Designing a minibinder for a Bacillota phosphoesterase

The target is a phosphoesterase from Bacillota, or possibly one domain of it. The site is a patch of strands and loops with a helix at its margin, where nonpolar side chains lie among charged ones.

Target sequence: MKILVLSDSHGNIDNMIRAVERESPRAIFHLGDCWGDGQRLHERFPEIPFEQVPGNCDFLSREAAERLVCLEDKRILLCHGHTYGVKQSLIAAGYAAEEQNLDVFLFGHTHRPLVDMRGKTLFLNPGSIGDYAHSFYGVLTISGGRADARTVPLE

Starting binder, 77 residues: SLLDEVKRFVRDELLPALQRAFGRRALIVPSVREDDDGDVWLIVNIYPSPRERIRLTFVFPADDGSVTLTIERTTVQ

Predicted starting complex, target first:
């Protein structure tokens, strides 16, 4: 099962559309910055399950800052990352992953693509889909009791 | 706090039960939020298939023990 992971779109809907068309995902997760961009993407692909969380640019949002997702017995956290101070370190995120028994931790905010195993938890930052020179997205694959991730430059 | 209690309920009880009821291929996406009155909102989007969504909305009130549940089903053409 393939999940497209997008973050930090900052108004670039066209880049997100290209990513969806390229990957043909089972579901789309948008990790914030900005919520309105995600709404526009979902309007374009209403047949694809779509979930999002607010970023730091969504300061008036009443939406939950994070979501715990369950798929194939995998526990996946969706957040933007600003609430865990991910620009400074992954220490707080690491404690949260351990405390919640997470299999996957999805975050953005840094605009830096990352795939890393920390303990039993797979950390994925898709990078920024909205950056002009260096746009990235993430692909999370859950199959056969495994979670695998990759980051993909849009070009 | 009530928010922390609901988050633990989702993690330890609700998600495992929903995954068992809907199967391993269902995508289950909860969110938990506290409002200004201290009430806790639990919204669960369940996707048994790509074109079907079941939304559960629980409201846990801050001041009494009555929990409300709303169930909505949506099919995408």
């Amino acid at each position: 099962m393939k999940i497209l992971v997008l973050s930090d779109s900052h108004g670039n809907i066209d880049n997100m559309i290209r990513a969806v068309e390229r990957e043909s995902p089972r579901a789309i997760f948008h990790l914030g910055d900005c919520w309105g961009d995600g709404q526009r993407l979902h309007e374009r692909f209403p047949e694809i399950p779509f979930e999002q969380v607010p970023g730091n640019c969504d300061f008036l949002s009443r939406e939950a800052a994070e979501r715990l997702v369950c798929l194939e017995d995998k526990r996946i956290l969706l957040c933007h990352g600003h609430t865990y101070g991910v620009k400074q370190s992954l220490i707080a995120a690491g404690y949260a992953a351990e405390e919640q028994n997470l299999d996957v931790f999805l975050f953005g905010h840094t605009h830096r693509p990352l795939v890393d195993m920390r303990g039993k938890t797979l950390f994925l930052n898709p990078g920024s889909i909205g950056d002009y020179a260096h746009s990235f997205y993430g692909v999370l694959t859950i199959s056969g009791g495994r979670a695998d991730a990759r980051t993909v430059p849009l070009e | 706090s009530l928010l922390d209690e609901v988050k633990r309920f989702v993690r330890d009880e609700l998600l495992p039960a929903l995954q068992r009821a809907f199967g391993r291929r269902a995508l289950i996406v909860p969110s938990v939020r506290e409002d200004d009155d201290g009430d806790v909102w639990l919204i669960v989007n369940i996707y048994p298939s790509p074109r079907e969504r079941i939304r559960l909305t629980f409201v846990f009130p801050a001041d009494d023990g009555s929990v409300t549940l709303t169930i909505e089903r949506t099919t995408v053409q």

Nothing here is measured: all structures and outcomes are computed. The binder initially lays its first strand beside target Arg67 to Leu71, with its first helix over target Leu68 and Cys70 and its second strand near target Glu51. Each design edits the parent, the best binder so far, and its edits carry forward only if it improves on that parent.

With R11K+R24I+R51L, engagement with the target likely fades. In the parent, helix residue Arg11 rests against target Leu68, Arg75 and Gln100, loop residue Arg24 forms a salt bridge with target Asp73, and Arg51 only grazes target Glu47. Isoleucine cannot supply that bridge, but the variant has no reliable pose in which to check the cause.

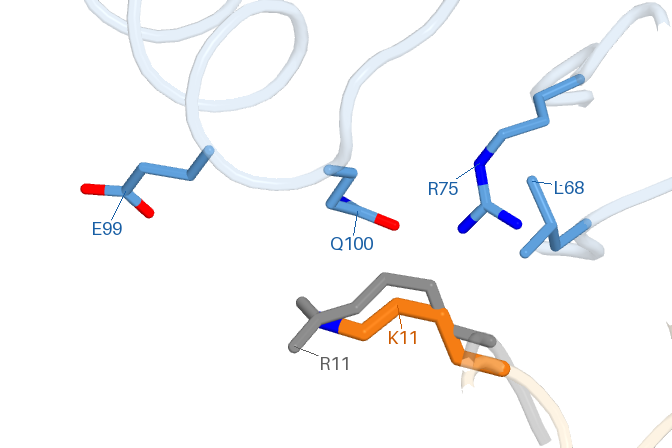
R11K near target Leu68, Arg75, Glu99 and Gln100, with the old side chain gray, the new one orange and target residues blue. These views use one predicted model apiece and draw its polar contacts as dashes; the description keeps to bonds found in a majority of the models.

Predicted affinity for Q19H+R33K+R51K goes down. The parent's Gln19 lies against target Cys70, while Arg33 in the first strand and Arg51 in a loop are peripheral. Both lysines preserve the charge, and with the variant's placement uncertain, the contacts leave the decline unexplained.

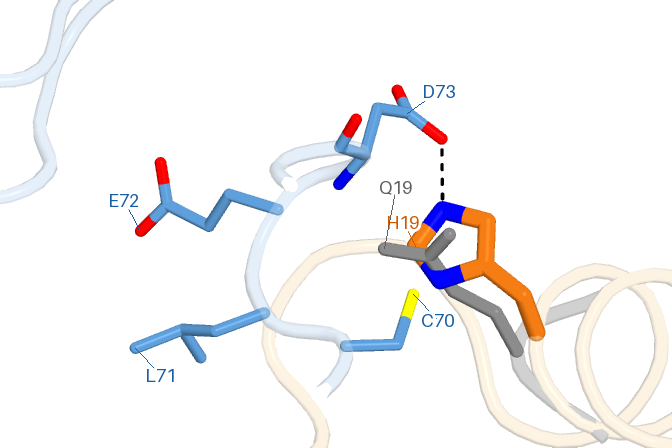
Q19H beside target Cys70, Leu71, Glu72 and Asp73.

R24K+S31M is expected to make the binder hold the target less well. Lysine keeps the charge that Arg24 offers target Asp73, though with fewer hydrogen-bonding options, and methionine adds bulk where Ser31 meets target Arg67. Either could matter, as no dependable pose emerges.

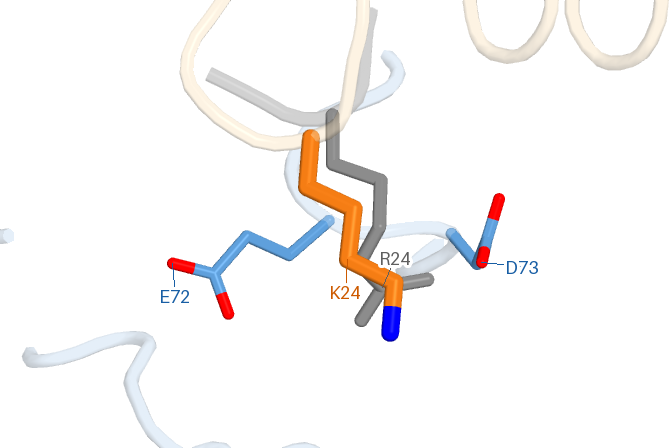
R24K beside target Glu72 and Asp73.

With P16D+Q19E+S49E, engagement likely intensifies a great deal. Pro16 makes no lasting target contact, whereas Asp16 forms a salt bridge with target Arg75. Glu19 keeps the contact with target Cys70 and adds a hydrogen bond to the backbone of target Asp73, and binder Leu15 now reaches target Arg75. These gains apparently outweigh having both new helix acids near that aspartate. Loop residue 49 goes from brushing target Arg26 to no steady contact. This design becomes the parent.

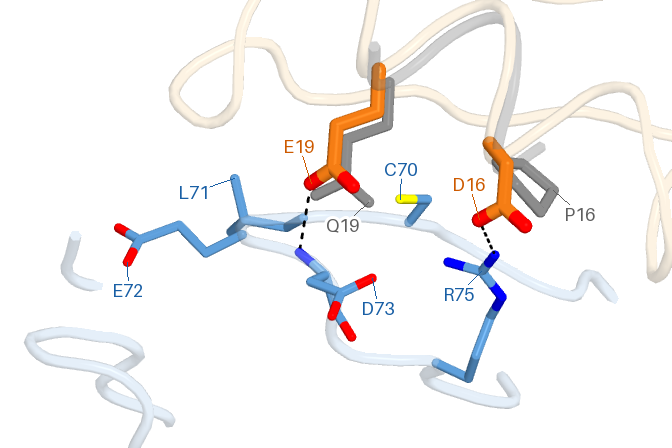
Q19E and P16D with target Cys70 to Asp73 and Arg75.

Predicted affinity for R11Y+D36E drops. Tyr11 keeps the contact with target Leu68 and adds target Gln100 and a backbone hydrogen bond to target Arg75. However, the salt bridge from loop residue Asp36 to target Arg62 disappears with glutamate, and binder Leu15 and Glu19 lose some packing. Keeping a charge evidently does not guarantee keeping its partner.

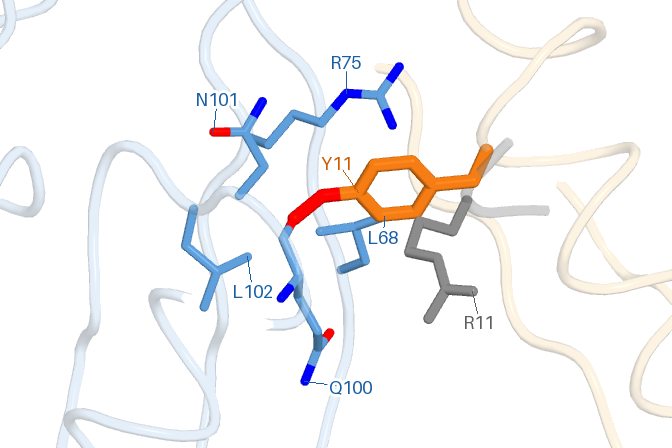
R11Y among target Leu68, Arg75, Gln100, Asn101 and Leu102.

A26G+R51P makes binding much worse in the prediction. The parent's Ala26 only skims target Cys70 and Leu71, and Arg51 leans on target Glu47. Glycine loosens a backbone and proline restricts it, so altered loop shapes are a possible cause, though the variant cannot be placed with confidence.

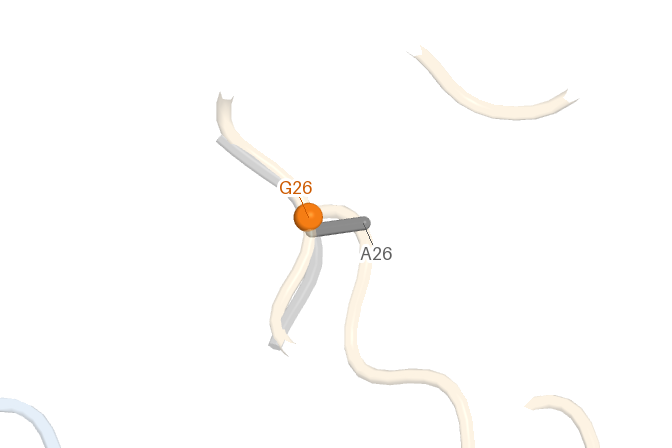
A26G, with no target residue close enough to be drawn.

Engagement for E19Y+S31A likely fades sharply. Tyr19 covers target Cys70, Glu72 and Asp73 but lacks the glutamate's hydrogen bond to the target backbone. The Asp16 bridge to target Arg75 also goes, as does the backbone bond from binder Arg24 to target Glu72. Ala31 still touches target Arg67, so the visible losses suggest that the ring disturbs the polar contacts around it.

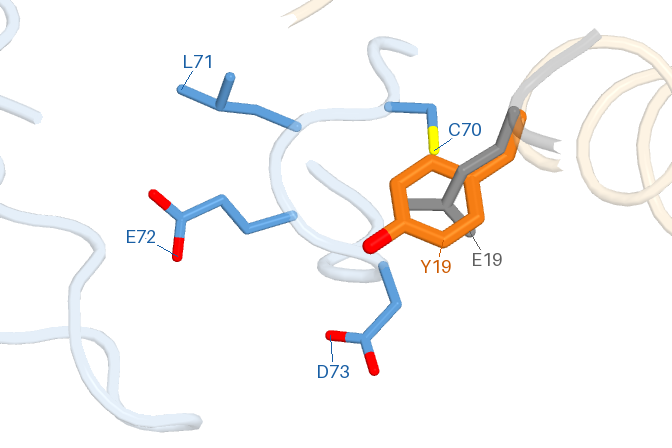
E19Y against target Cys70, Leu71, Glu72 and Asp73.

Predicted affinity for L27D+R51L falls steeply. Leu27, in the binder's first strand, nestles against target Phe29 and Leu71, where a carboxylate would lose water without gaining a partner. That is a plausible cause, but Arg51 beside target Glu47 is replaced too, and the variant's pose is unreliable.

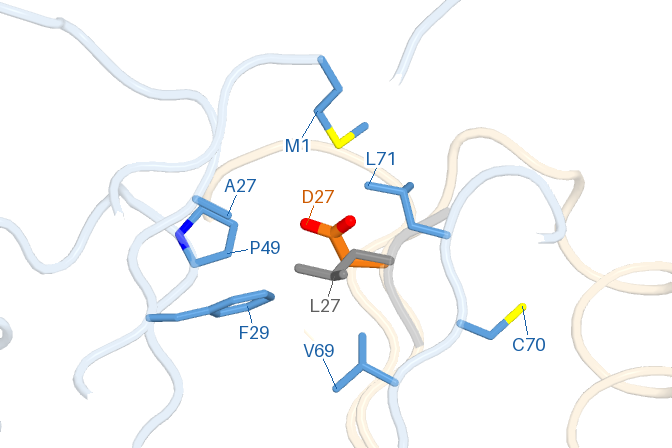
L27D, with the variant laid onto the parent's pose, near target Phe29, Pro49, Val69 and Leu71.

V29L+N45Y is modelled as binding far less well. In the parent, Val29 fits against target Glu51 and Val69, and Asn45 on the second strand hydrogen-bonds to the same glutamate. Enlarging both may crowd this shared spot, although there is no trustworthy pose to confirm it.

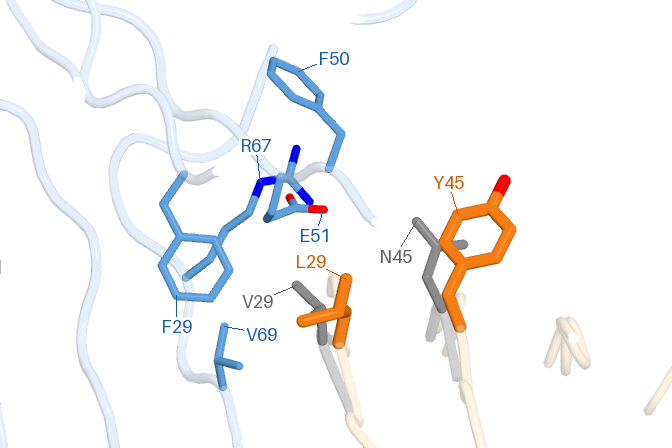
V29L and N45Y near target Phe29, Phe50, Glu51, Arg67 and Val69.

With R24H+S31T, engagement likely weakens. His24 keeps the main-chain pairing with target Glu72 but not the arginine's additional bond to that backbone. Thr31 turns a simple contact with target Arg67 into a hydrogen bond. Meanwhile, binder Arg11 leaves target Leu68 and binder Leu15 leaves target Cys70, so poorer helix packing may outweigh the new bond.

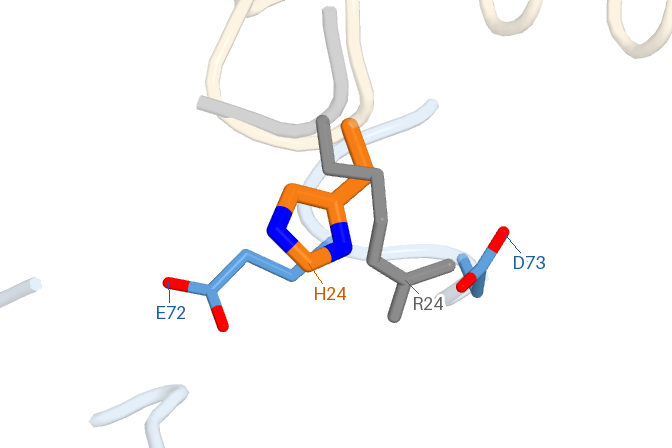
R24H beside target Glu72 and Asp73.

Predicted affinity for L15M+E19D+Y47F goes down a long way. The parent's Leu15 sits across target Leu68, Cys70 and Arg75, Glu19 bonds to the backbone of target Asp73, and Tyr47 on the second strand bonds to target Glu51. Phenylalanine lacks the hydroxyl for that last bond, and the other edits alter shape and reach. Without a credible pose, their effects cannot be separated.

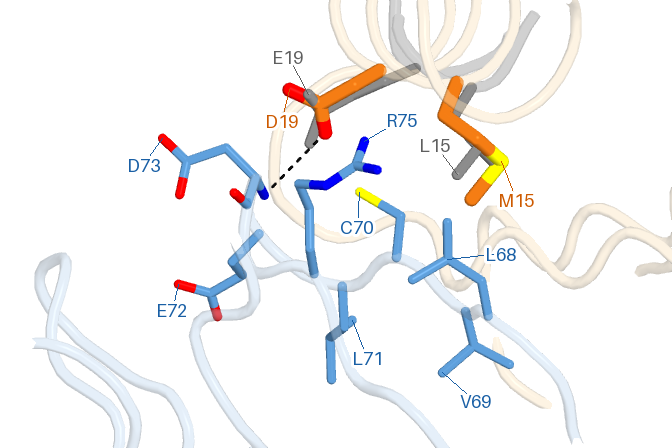
E19D and L15M with target Leu68 to Asp73 and Arg75.

E19D+R51H is expected to make binding much poorer. Asp19 retains the hydrogen bond to the backbone of target Asp73, but binder Leu15 comes away from target Cys70 and Arg75. The shorter acid may keep its bond at the cost of shifting the helix. His51 also gives up the arginine's contact with target Glu47.

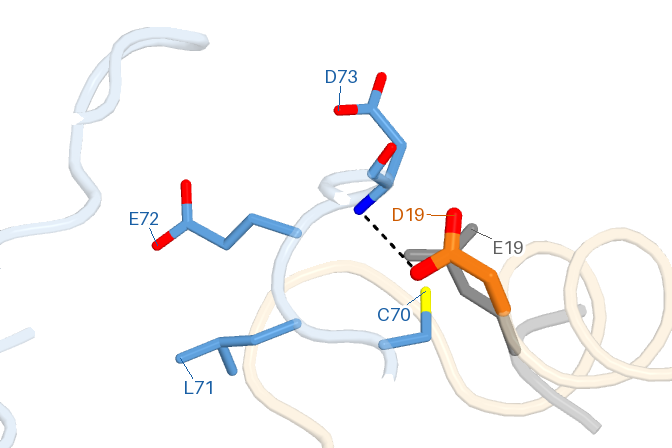
E19D beside target Cys70, Leu71, Glu72 and Asp73.

With D16P+E19Q, engagement likely fades. Pro16 has no bridge to target Arg75, Gln19 loses the bond to target Asp73 and makes only glancing contact, and binder Leu15 slips off target Arg75. This design restores the starting helix while keeping Glu49, so it shows that the two acids help as a pair, without dividing the credit between them.

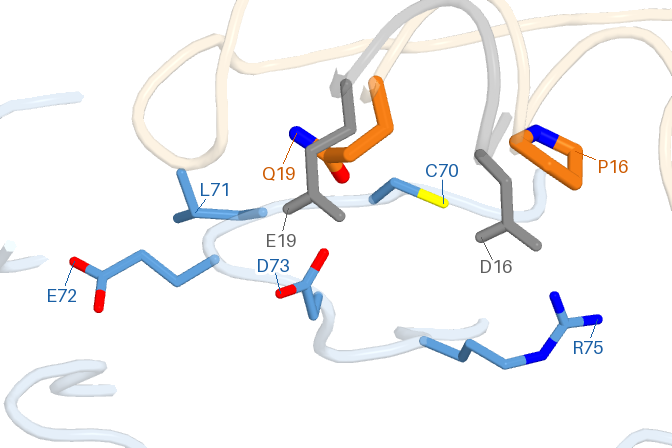
E19Q and D16P with target Cys70 to Asp73 and Arg75.

Predicted affinity for L15M+D36N drops sharply. Met15 touches target Val69 and Cys70, abandoning the leucine's contacts with target Leu68 and Arg75. Neutral Asn36 loses the salt bridge to target Arg62. Both the flexible methionine and the missing charge may contribute.

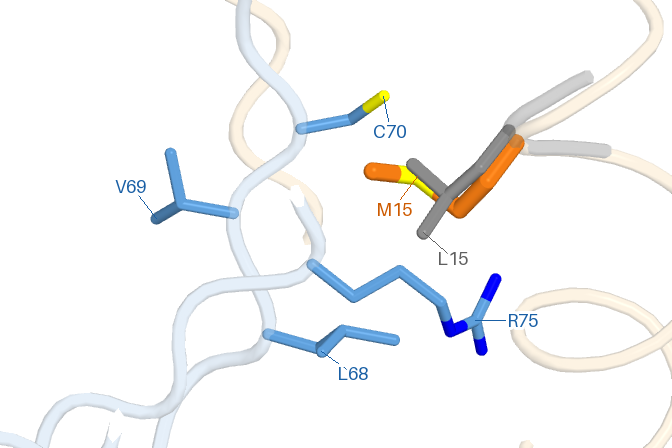
L15M near target Leu68, Val69, Cys70 and Arg75.

P30A+S31G makes the binder hold the target far better, by prediction. Pro30 rests against target Leu68 but has no amide hydrogen to donate. Ala30 has one, and it forms a main-chain hydrogen bond with that leucine, extending the strand pairing. Gly31 makes lighter contact with target Arg67 than serine does, while binder Val29 now reaches it. The backbone bond is the likeliest explanation, though neither edit is tried alone. This design becomes the parent.

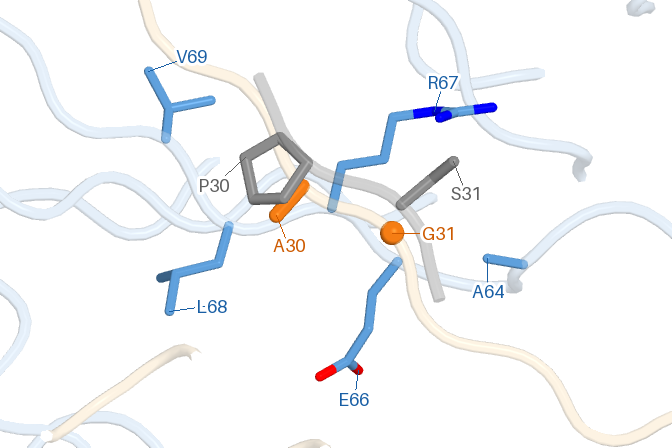
P30A and S31G alongside target Ala64, Glu66, Arg67, Leu68 and Val69.

Engagement for L27Y+R33L+D36S likely fades greatly. Tyr27 lies against target Pro49 and Val69 instead of Phe29 and Leu71, suggesting that the ring does not fit the leucine's place. Leu33 still touches target Glu63 and Ala64, but the bond from position 33 and the bridge from position 36 to target Arg62 both vanish. Binder Asn45 and Tyr47 also lose packing against target Glu51.

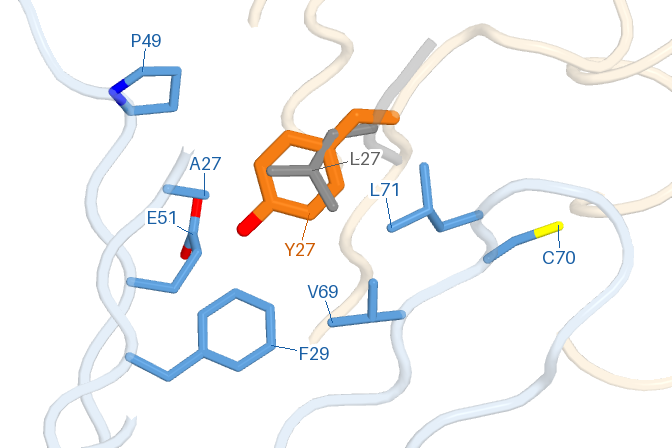
L27Y near target Phe29, Pro49, Glu51, Val69 and Leu71.

Predicted affinity for I28Y+V29M+N45T goes down substantially. Tyr28 keeps the backbone bond to target Cys70 and adds packing there, Met29 keeps the valine's neighbors, and Thr45 bonds to target Arg67 instead of Glu51. Despite new polar contacts around target Ser61 and Glu63, the binder's helix loses the Asp16 bridge and some Leu15 and Glu19 packing. The bulkier strand may be displacing it.

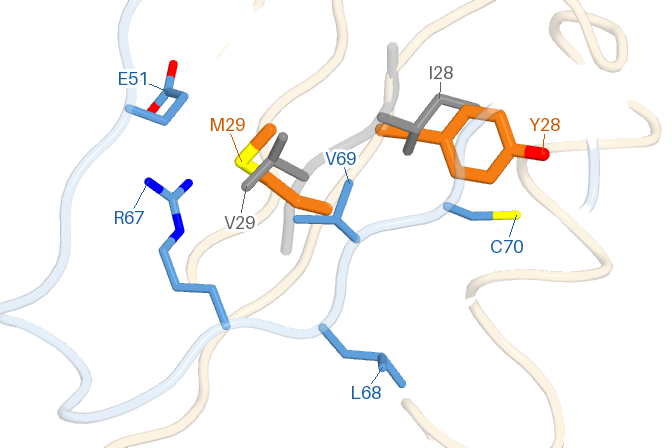
V29M and I28Y with target Glu51 and Arg67 to Cys70.

E19H+I28D+R33Q is predicted to make binding far worse. It replaces the glutamate bonded to target Asp73 and the arginine bonded to the backbone of target Arg62. It also puts aspartate, a poor strand former, where Ile28 pairs with target Cys70. No convincing pose results, so the cause stays uncertain.

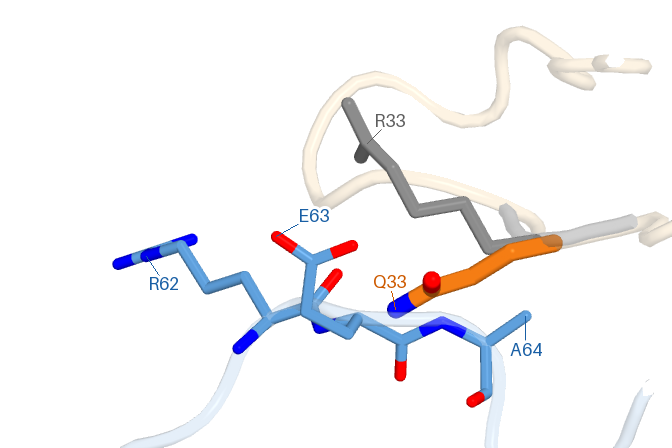
R33Q, with the variant laid onto the parent's pose, near target Arg62, Glu63 and Ala64.

The best design overall carries P16D+Q19E+P30A+S31G+S49E. It is predicted to bind far better than the start, with a confidently modelled interface.

Final binder: SLLDEVKRFVRDELLDALERAFGRRALIVAGVREDDDGDVWLIVNIYPEPRERIRLTFVFPADDGSVTLTIERTTVQ

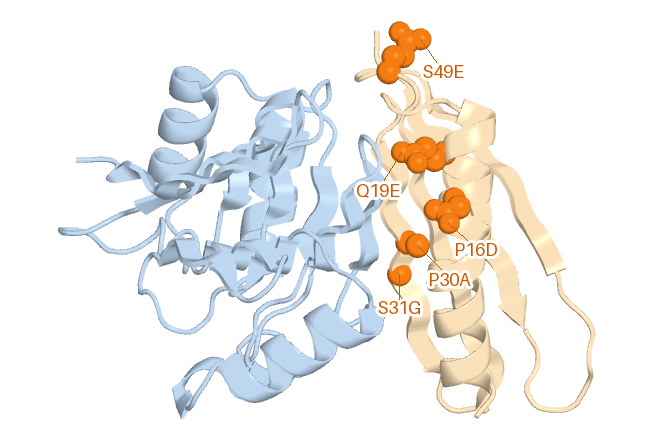
The final complex, with the target pale blue, the binder pale orange and the side chains that differ from the start as orange spheres.

The predictions favor a binder that pairs backbone to backbone with target Leu68, Cys70 and Glu72, through binder positions 30, 28 and 24, with alanine and glycine at 30 and 31. They favor moderately sized aliphatic side chains around that pairing: Leu27 against target Phe29 and Leu71, Val29 against target Val69, and Leu15 across target Leu68 and Cys70.

Polar groups of the right reach surround this core. Binder Asp16 and Asp36 meet target Arg75 and Arg62, binder Glu19 and Arg24 engage target Asp73, and binder Asn45 and Tyr47 bond to target Glu51. Since the edits come in groups, single preferences remain inferences. The predictions argue against proline in the pairing strand, acids or extra bulk at 27 to 29, and even conservative swaps that unseat the helix or break the bridge to target Arg62.